The binder, a nanobody (VHH), covers a loop on the mini-circle protein from Actinomycetes, a surface of exposed backbone, hydrophobic side chains and a positively charged arginine. All structures and changes in binding described here are computed, and none has been checked by measurement.

Target sequence: MTSSGNRALAVLATDERTQLEAFLDEYRQRADDALDGLTEEQARRSLVPSRTTLLGLVKHLTFVERVWFGEVVTGTPRTAFGLPAASEDSFLLDDGDTVASVLAAHRDACAASRAAVAGRALDDVLTGHRFGAMTLRWIHLHCLREFAQHAGHADILREQVVTPNHLT

Starting nanobody sequence: EVQLQESGGGLVQAGGSLRLSCAASGRTDSLVKMGWFRQAPGKEREFVAEILLLGDLTYYADSVKGRFTISRDNAKNTVYLQMNSLKPEDTAVYYCAALDLDSGFDYYWGQGTQVTVSS

Predicted starting complex, target first:
């Protein structure tokens, strides 16, 4: 059994850092769960006019991890991972992308993000990036917003992919 | 829709001071931060200092803390960079930068002003 989707309930009264990390980790797990049990065709299925697919959403969340906790916090450029300059291009699928390869890249990015922030305080101001000054707290909040929004998108797409009887 | 004009650059001896100014014009009512970046020859543009207009909060690169001060006038359309105790490694083109609500992280940039610190 993987970790619970209710990690946030374990931290109801803990400090802010512990709460933010638990919320991020809950949604990191939901990104992995979004692809669980899917065929390659299901993960790539186009159900909306935009580029958004279940596999593409997990690629995009990997991009978010690498840009914000990687590039902004540590200076490691996104190009080290073959990631695009524009956020909207992070949803694009390559012929070689698989459920397994995309999940592995996402898990690696999450681990790197945890390592990047481990010795830092939420009030630390990051100034080494072209995006200008921002706090580590802001980065946590921005990434939480990204993860929660896209988890919602993934829930709807997954329902359509695995449960044909939901058609109305 | 925002134009930025820097002034105040020049040549100064190590240990000296300069004050840079940046005037913003155009659609300035949606600006959220203004500041300064610099670029030395052969190096990437790097952050120097910013002021966040909500609360007038100021932030500095570690390399300039205690030596440089960013401020802004009461009209809120001009920012200043007071540079004290200048070192040869401060030699660069200094760019004024501004960000508005609509631009994401695509800064408006000034044309730059040269600061040269002689040893």
């Amino acid at each position: 059994m993987t970790s619970s989707g209710n990690r946030a309930l374990a931290v109801l009264a803990t400090d802010e850092r512990t709460q933010l990390e638990a919320f991020l980790d809950e949604y990191r797990q939901r990104a992995d769960d979004a692809l669980d049990g899917l065929t390659e065709e299901q993960a790539r299925r186009s159900l909306v006019p935009s580029r958004t697919t279940l596999l593409g959403l997990v690629k995009h969340l990997t991009f978010v991890e690498r840009v914000w906790f990687g590039e902004v916090v540590t200076g490691t450029p996104r190009t080290a991972f073959g990631l695009p300059a524009a956020s909207e291009d992070s949803f694009l699928l390559d012929d070689g992308d698989t459920v397994a390869s995309v999940l592995a890249a996402h898990r690696d990015a999450c681990a790197a993000s945890r390592a990047a922030v481990a010795g830092r305080a939420l009030d630390d101001v990051l100034t080494g990036h072209r995006f200008g000054a921002m706090t580590l707290r802001w980065i946590h909040l921005h990434c939480l917003r990204e993860f929660a929004q896209h988890a919602g998108h993934a829930d709807i797409l997954r329902e359509q992919v695995v449960t044909p009887n939901h058609l109305t | 829709e925002v134009q930025l004009q820097e002034s105040g650059g020049g040549l100064v001896q190590a240990g000296g001071s300069l004050r840079l100014s940046c005037a913003a014009s155009g659609r300035t009512d949606s600006l959220v931060k203004m500041g300064w970046f610099r670029q030395a020859p052969g190096k990437e543009r790097e952050f120097v200092a910013e002021i966040l207009l909500l609360g007038d909060l100021t932030y500095y690169a570690d390399s300039v803390k205690g030596r440089f001060t960013i401020s802004r006038d009461n009209a809120k359309n001009t920012v200043y960079l007071q540079m004290n105790s200048l070192k040869p490694e401060d030699t660069a083109v200094y760019y004024c930068a501004a960000l508005d609500l609509d631009s994401g992280f695509d800064y408006y940039w000034g044309q730059g002003t040269q600061v040269t610190v002689s040893s």

Residues are numbered sequentially along each chain, without an antibody numbering scheme. The target loop spans V125 to A133. At the start, binder framework residues F37 and F47 lie against it, with F37 on target R130 and F47 on target T127, G132 and A133. Binder K33, E50 and Y107 hydrogen-bond to its backbone. Each round makes one or more swaps in the working design, the best binder so far.

## Round 1: Y59F

In the Y59F variant, the bond with the target is predicted to be stronger than in the starting design. This CDR2 residue rests on target V125 and A133 both before and after the swap. The contacts do not explain the gain, though a ring without a hydroxyl may suit these nonpolar neighbours. Y59F enters the working design.

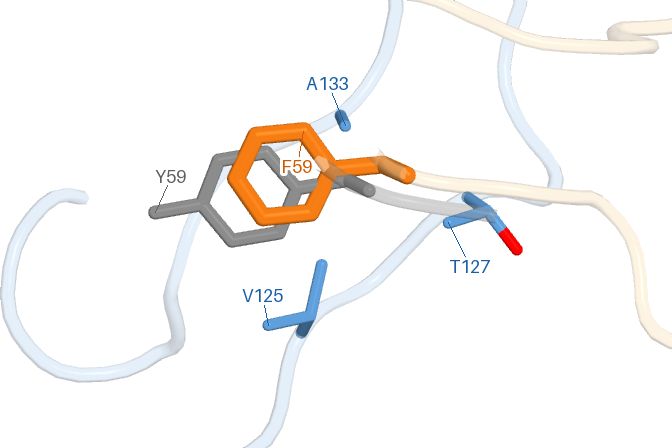
Y59F beside target V125, T127 and A133, with the old side chain gray, the new one orange and target residues blue. Throughout, dashed lines are the polar contacts of just the one model drawn; some don't hold up in repeat predictions, and the text doesn't count them.

## Round 2: E50D, F59R, F105L

For E50D, F59R and F105L together, the computed verdict is a large loss. The variant has no reliable placement on the target. In the working design, CDR2 residue E50 hydrogen-bonds to the backbone of target A133, and CDR3 residue F105 nestles against target W68, F131, M134 and W138. A shorter acid, a charge on the nonpolar patch at position 59 or the missing ring at 105 could each be responsible. None is kept.

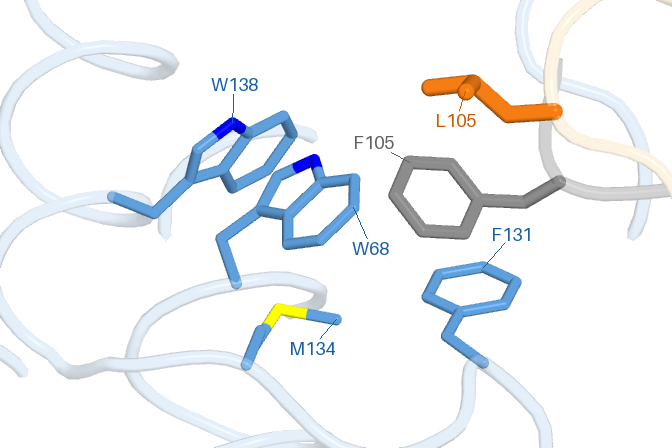
F105L near target W68, F131, M134 and W138, with the variant laid onto the earlier design's pose.

## Round 3: F59N, F105Y, Y107H

The binder with F59N, F105Y and Y107H is predicted to bind far less avidly than the working design. Its position on the target is uncertain, so new contacts cannot be read. CDR3 residue Y107 had touched target F131 and hydrogen-bonded to its backbone. All three swaps make hydrophobic contact residues more polar, a possible cause, and all are dropped.

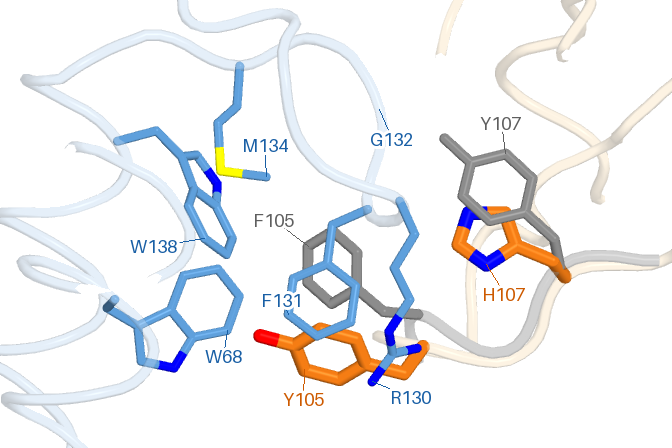
F105Y and Y107H near target W68, R130, F131 and W138, with the variant laid onto the earlier design's pose.

## Round 4: K33V, F105M, Y107F

Should the binder carry K33V, F105M and Y107F, its predicted affinity falls sharply. Again no dependable binding arrangement emerges. In the working design, K33 in CDR1 hydrogen-bonds to the backbone of target F131 and A133. Valine cannot do this with its side chain, and F107 lacks the tyrosine hydroxyl. Lost polar anchoring is plausible, but F105M may also contribute. The working design is unchanged.

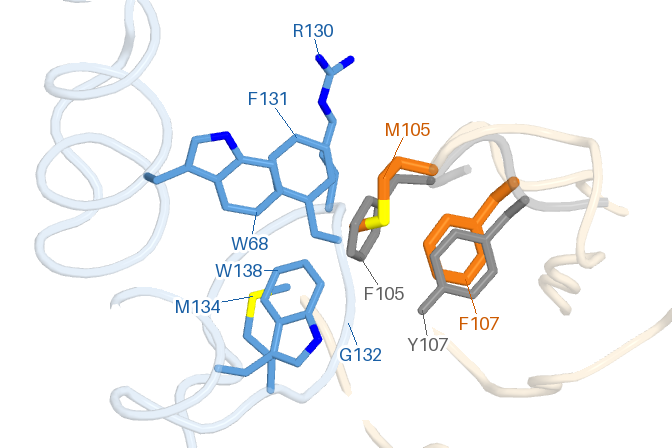
F105M and Y107F with target W68, R130, F131, M134 and W138.

## Round 5: E50Q, L53F, Y107Q

In the variant with E50Q, L53F and Y107Q, the modelled bond is stronger than in the working design. Q50 keeps the hydrogen bond to the backbone of target A133 and also leans on that residue. Q107 still touches target F131, but its backbone partner is now target R130. Position 53 in CDR2 makes no lasting contact with either side chain.

Elsewhere, binder L99 in CDR3 settles on target F131, and binder F105 exchanges target M134 for H142. Glutamine both donates and accepts hydrogen bonds, which may suit the exposed backbone, although no swap can be credited alone. All three are carried forward.

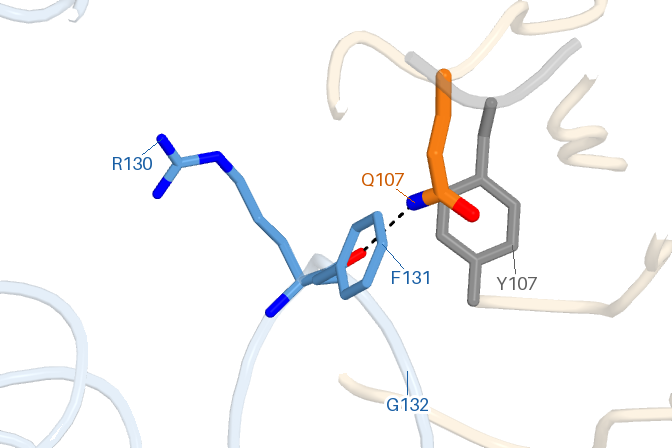
Y107Q with target R130, F131 and G132.

## Round 6: K33N, D100S, F105N

For K33N, D100S and F105N, the computed verdict is a gain. This comes despite lost contacts: N33 only grazes target F131, where lysine had bonded to the backbone, and N105 gives up the packing on target W68, F131, W138 and H142. Position 100 in CDR3 has no steady contact before or after.

The interface reorganizes. Binder D106, also in CDR3, forms a salt bridge with target R130 and rests on F131, while binder Q50 adds a hydrogen bond to the F131 backbone. Binder F37, Q50 and Q107 lose their packing on target R130, A133 and F131, respectively. The new polar contacts may outweigh these losses. All three swaps join the working design.

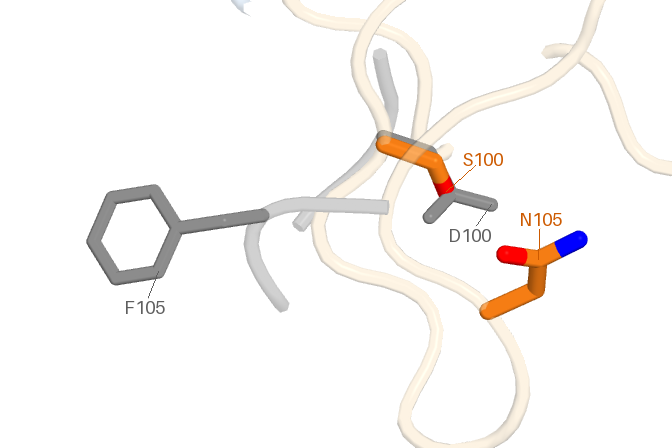
F105N and D100S, with the old binder laid onto the new pose and no target residue close enough to draw.

## Round 7: Q50E, G104D, Q107Y

The binder with Q50E, G104D and Q107Y is expected to bind much less avidly than the working design. It cannot be placed with confidence. The swaps remove both interface glutamines, including Q107, which now hydrogen-bonds to the side chain as well as the backbone of target R130. G104 has no steady target contact, though replacing a glycine could constrain CDR3. The variant is discarded.

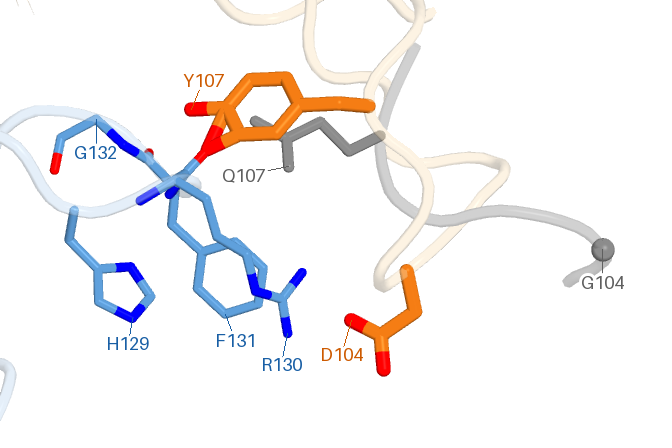
Q107Y and G104D with target H129, R130, F131 and G132.

## Round 8: F59L, L99Q, D106Q

Should the binder carry F59L, L99Q and D106Q, its predicted affinity falls. L59 still covers target V125 and A133, and Q99 and Q106 still meet target F131. However, neutral Q106 cannot form the salt bridge, and binder Q107 trades its bond to the target R130 side chain for packing on F131. A looser hold on R130 is a likely cause, though the swaps are not separated. None is retained.

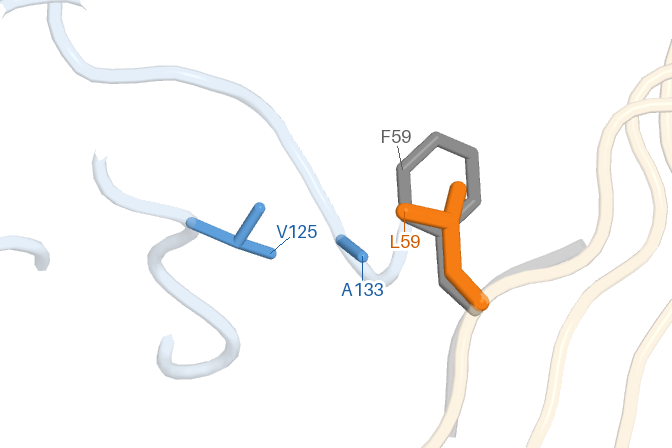
F59L with target V125 and A133.

## Round 9: N33S, L99Q, Q107N

In the variant with N33S, L99Q and Q107N, the predicted bond is far weaker than in the working design. S33 loses a marginal contact, and Q99 stays on target F131. The shorter N107 reaches the backbone of target R130 but no longer bonds to its side chain. Binder D106 slips off F131, and a new backbone hydrogen bond between binder N105 and R130 apparently fails to compensate. The working design stands.

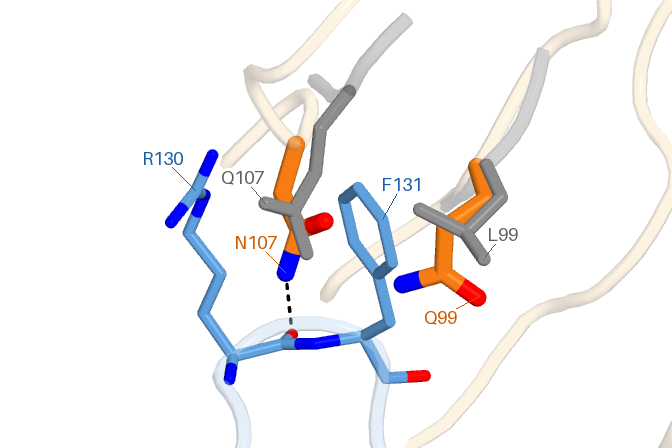
Q107N and L99Q with target R130 and F131.

## Round 10: D106K

For D106K alone, the computed verdict is a large loss. K106 makes no stable contact, forfeiting both the salt bridge to target R130 and the packing on F131. Binder Q107 again shifts from the R130 side chain to F131. Lysine puts a positive charge where the arginine had a negative partner, so repulsion probably adds to the cost. D106 stays.

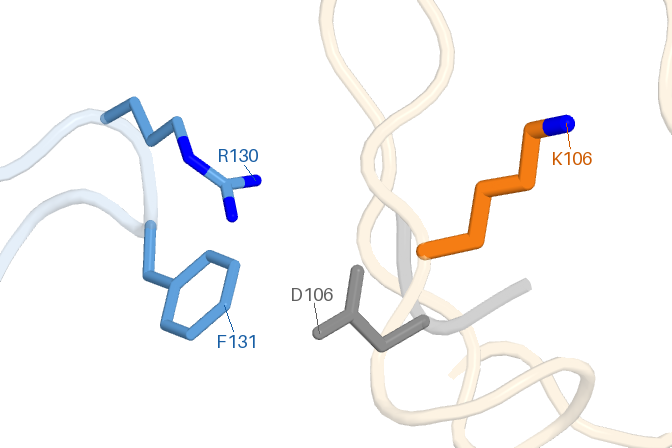
D106K with target R130 and F131.

## Round 11: Q50M

The binder with Q50M is predicted to bind far less avidly than the working design. Methionine lies against target G132 and A133, but the glutamine's hydrogen bonds to the backbone of F131 and A133 disappear. As the side chains are similar in size, the result suggests that this backbone needs a polar partner and that packing is no substitute. Q50 stays.

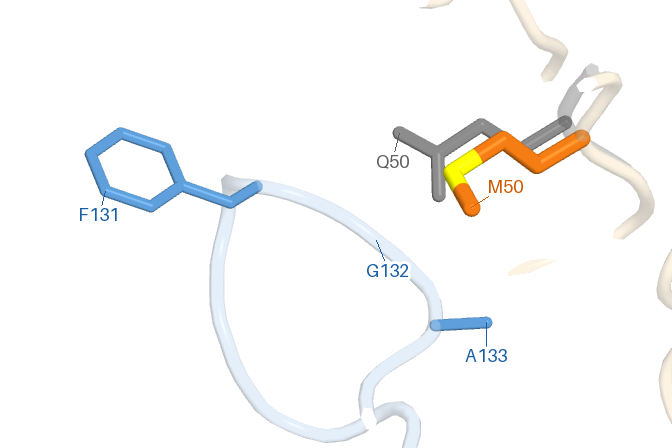
Q50M with target F131, G132 and A133.

## Round 12: N33K, L54E, F59Y

Should the binder carry N33K, L54E and F59Y, its modelled affinity drops steeply. K33 regains its hydrogen bond to the backbone of target F131 while binder Q50 loses its own, hinting that they compete for the site. Binder D106 leaves F131, and Q107 releases the target R130 side chain. Y59 packs as phenylalanine did, and position 54 in CDR2 has no steady contact in either form. The swaps are not adopted.

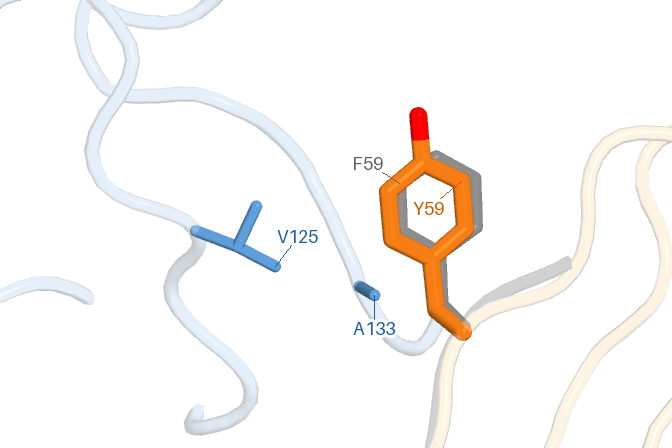
F59Y with target V125 and A133.

## Round 13: Q50E, F59Y, Q107Y

In the variant with Q50E, F59Y and Q107Y, the computed bond is much weaker than in the working design. No trustworthy pose remains in place of the glutamines' hydrogen bonds to target R130, F131 and A133. All three swaps restore starting residues, which suggests that at least one of these depended on neighbours that have since changed. The working design is retained.

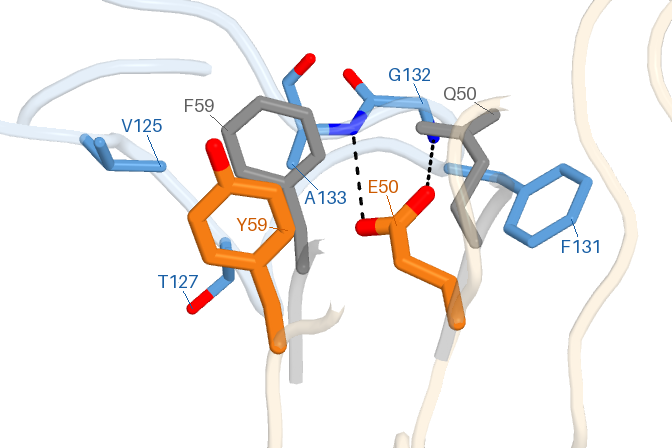
Q50E and F59Y with target V125, T127, F131, G132 and A133.

## Round 14: Q107Y

For Q107Y by itself, the predicted verdict is a large loss. Replacing the glutamine that holds target R130 is enough to leave the binder without a well-defined position, so this swap could account for rounds 7 and 13. Tyrosine bonded to the target F131 backbone in the starting design, but its bulky ring may not fit the reorganized interface. Q107 stays.

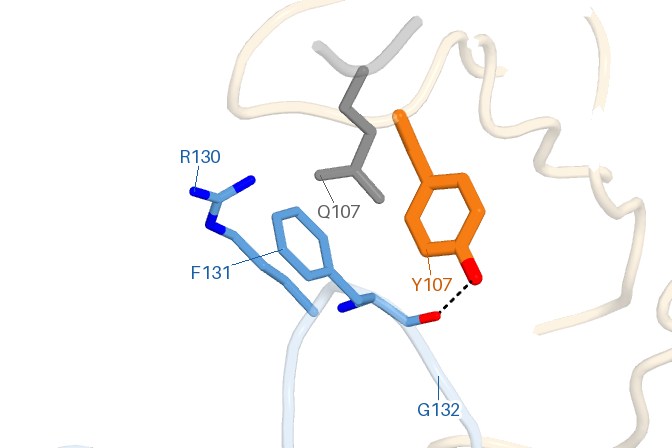
Q107Y with target R130, F131 and G132.

## Round 15: N33R, F59M, D106H

The binder with N33R, F59M and D106H is expected to bind far less avidly than the working design. Like lysine in round 12, R33 bonds to the backbone of target F131 while binder Q50 lets go of it. M59 preserves the contact with target V125 and A133. H106 touches F131 but forms no salt bridge, and binder Q107 loses the target R130 side chain. Either disruption could explain the decline, and the variant is dropped.

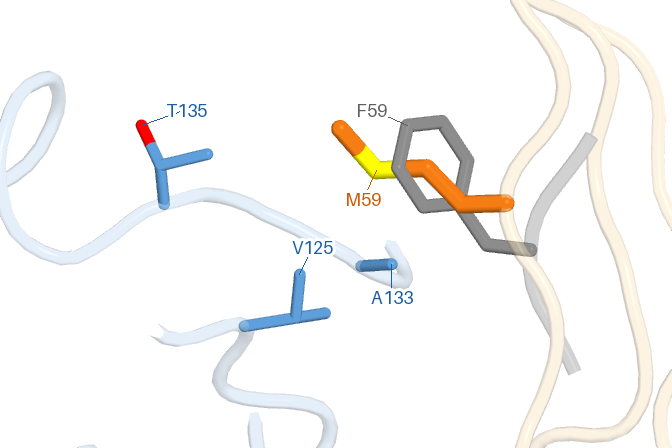
F59M with target V125, A133 and T135.

## Round 16: N33S, L99N, Q107R

Should the binder carry N33S, L99N and Q107R, its predicted affinity falls a long way. S33 has no steady contact, but N99 bonds to the backbone of target F131, and R107 packs on R130 and F131 and bonds to the backbone of both. Binder N105 also gains a backbone bond with R130. Yet binder D106 loses its salt bridge and its contact with F131, perhaps because the new arginine competes for its charge. The added contacts seem not to make up for this, and no swap is kept.

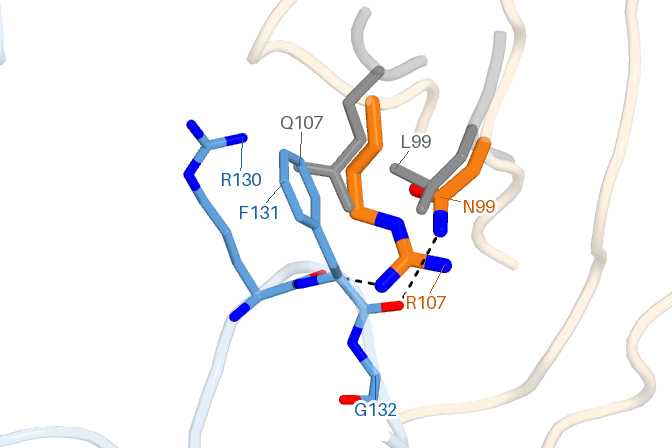
Q107R and L99N with target R130, F131 and G132.

## Round 17: D106Y

In the D106Y variant, the bond is predicted to be weaker than in the working design. Tyrosine maintains packing on target F131, but the salt bridge goes, as does the bond from binder Q107 to the target R130 side chain. The loss is smaller than with D106K, plausibly because tyrosine is uncharged and stays in contact. D106 is kept.

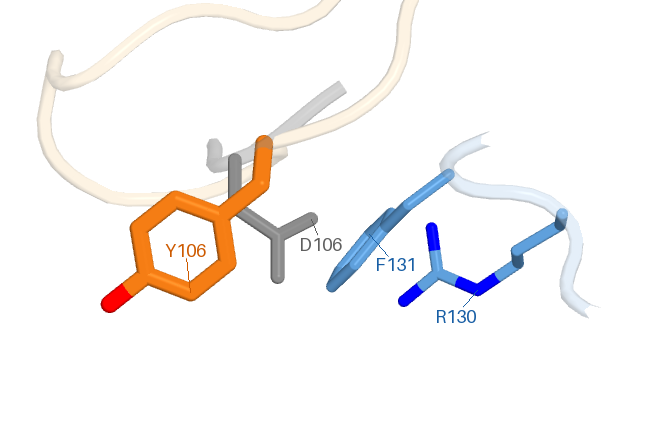
D106Y with target R130 and F131.

## The resulting design

The best design overall comes from round 6 and carries K33N, E50Q, L53F, Y59F, D100S, F105N and Y107Q. It is predicted to bind far better than the starting nanobody, with moderate confidence in the modelled interface.

Final nanobody sequence: EVQLQESGGGLVQAGGSLRLSCAASGRTDSLVNMGWFRQAPGKEREFVAQILFLGDLTFYADSVKGRFTISRDNAKNTVYLQMNSLKPEDTAVYYCAALSLDSGNDQYWGQGTQVTVSS

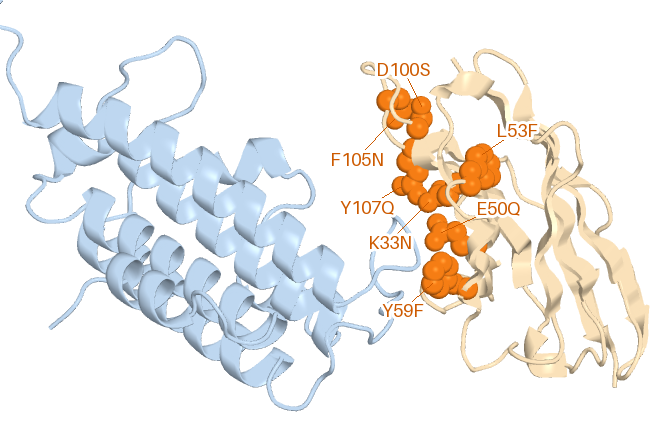
The whole final complex, with the target pale blue, the binder pale orange and side chains that differ from the start as orange spheres.

## What the target wants from a binder

The predictions favor polar partners for target R130 and the loop backbone, flanked by hydrophobic packing. Binder position 106 does best with aspartate, which pairs with R130, and position 107 with glutamine, which reaches both the backbone and side chain of that arginine. Position 50 favors glutamine for the backbone of target F131 and A133. Single swaps support all three choices.

Around these, binder F47 covers target T127, G132 and A133, binder F59 covers V125 and A133, and binder L99 rests on F131. Phenylalanine is preferred to tyrosine at 59, whereas 47 is never varied and 99 changes only alongside other swaps.

In this arrangement, the predictions argue against lysine or tyrosine at 106, tyrosine at 107 and methionine at 50. On weaker evidence from combined swaps, they also disfavor long, positively charged side chains at 33 or 107. Extra contacts are not predicted to help when they come at the expense of the hold on R130 or the backbone bonds of Q50.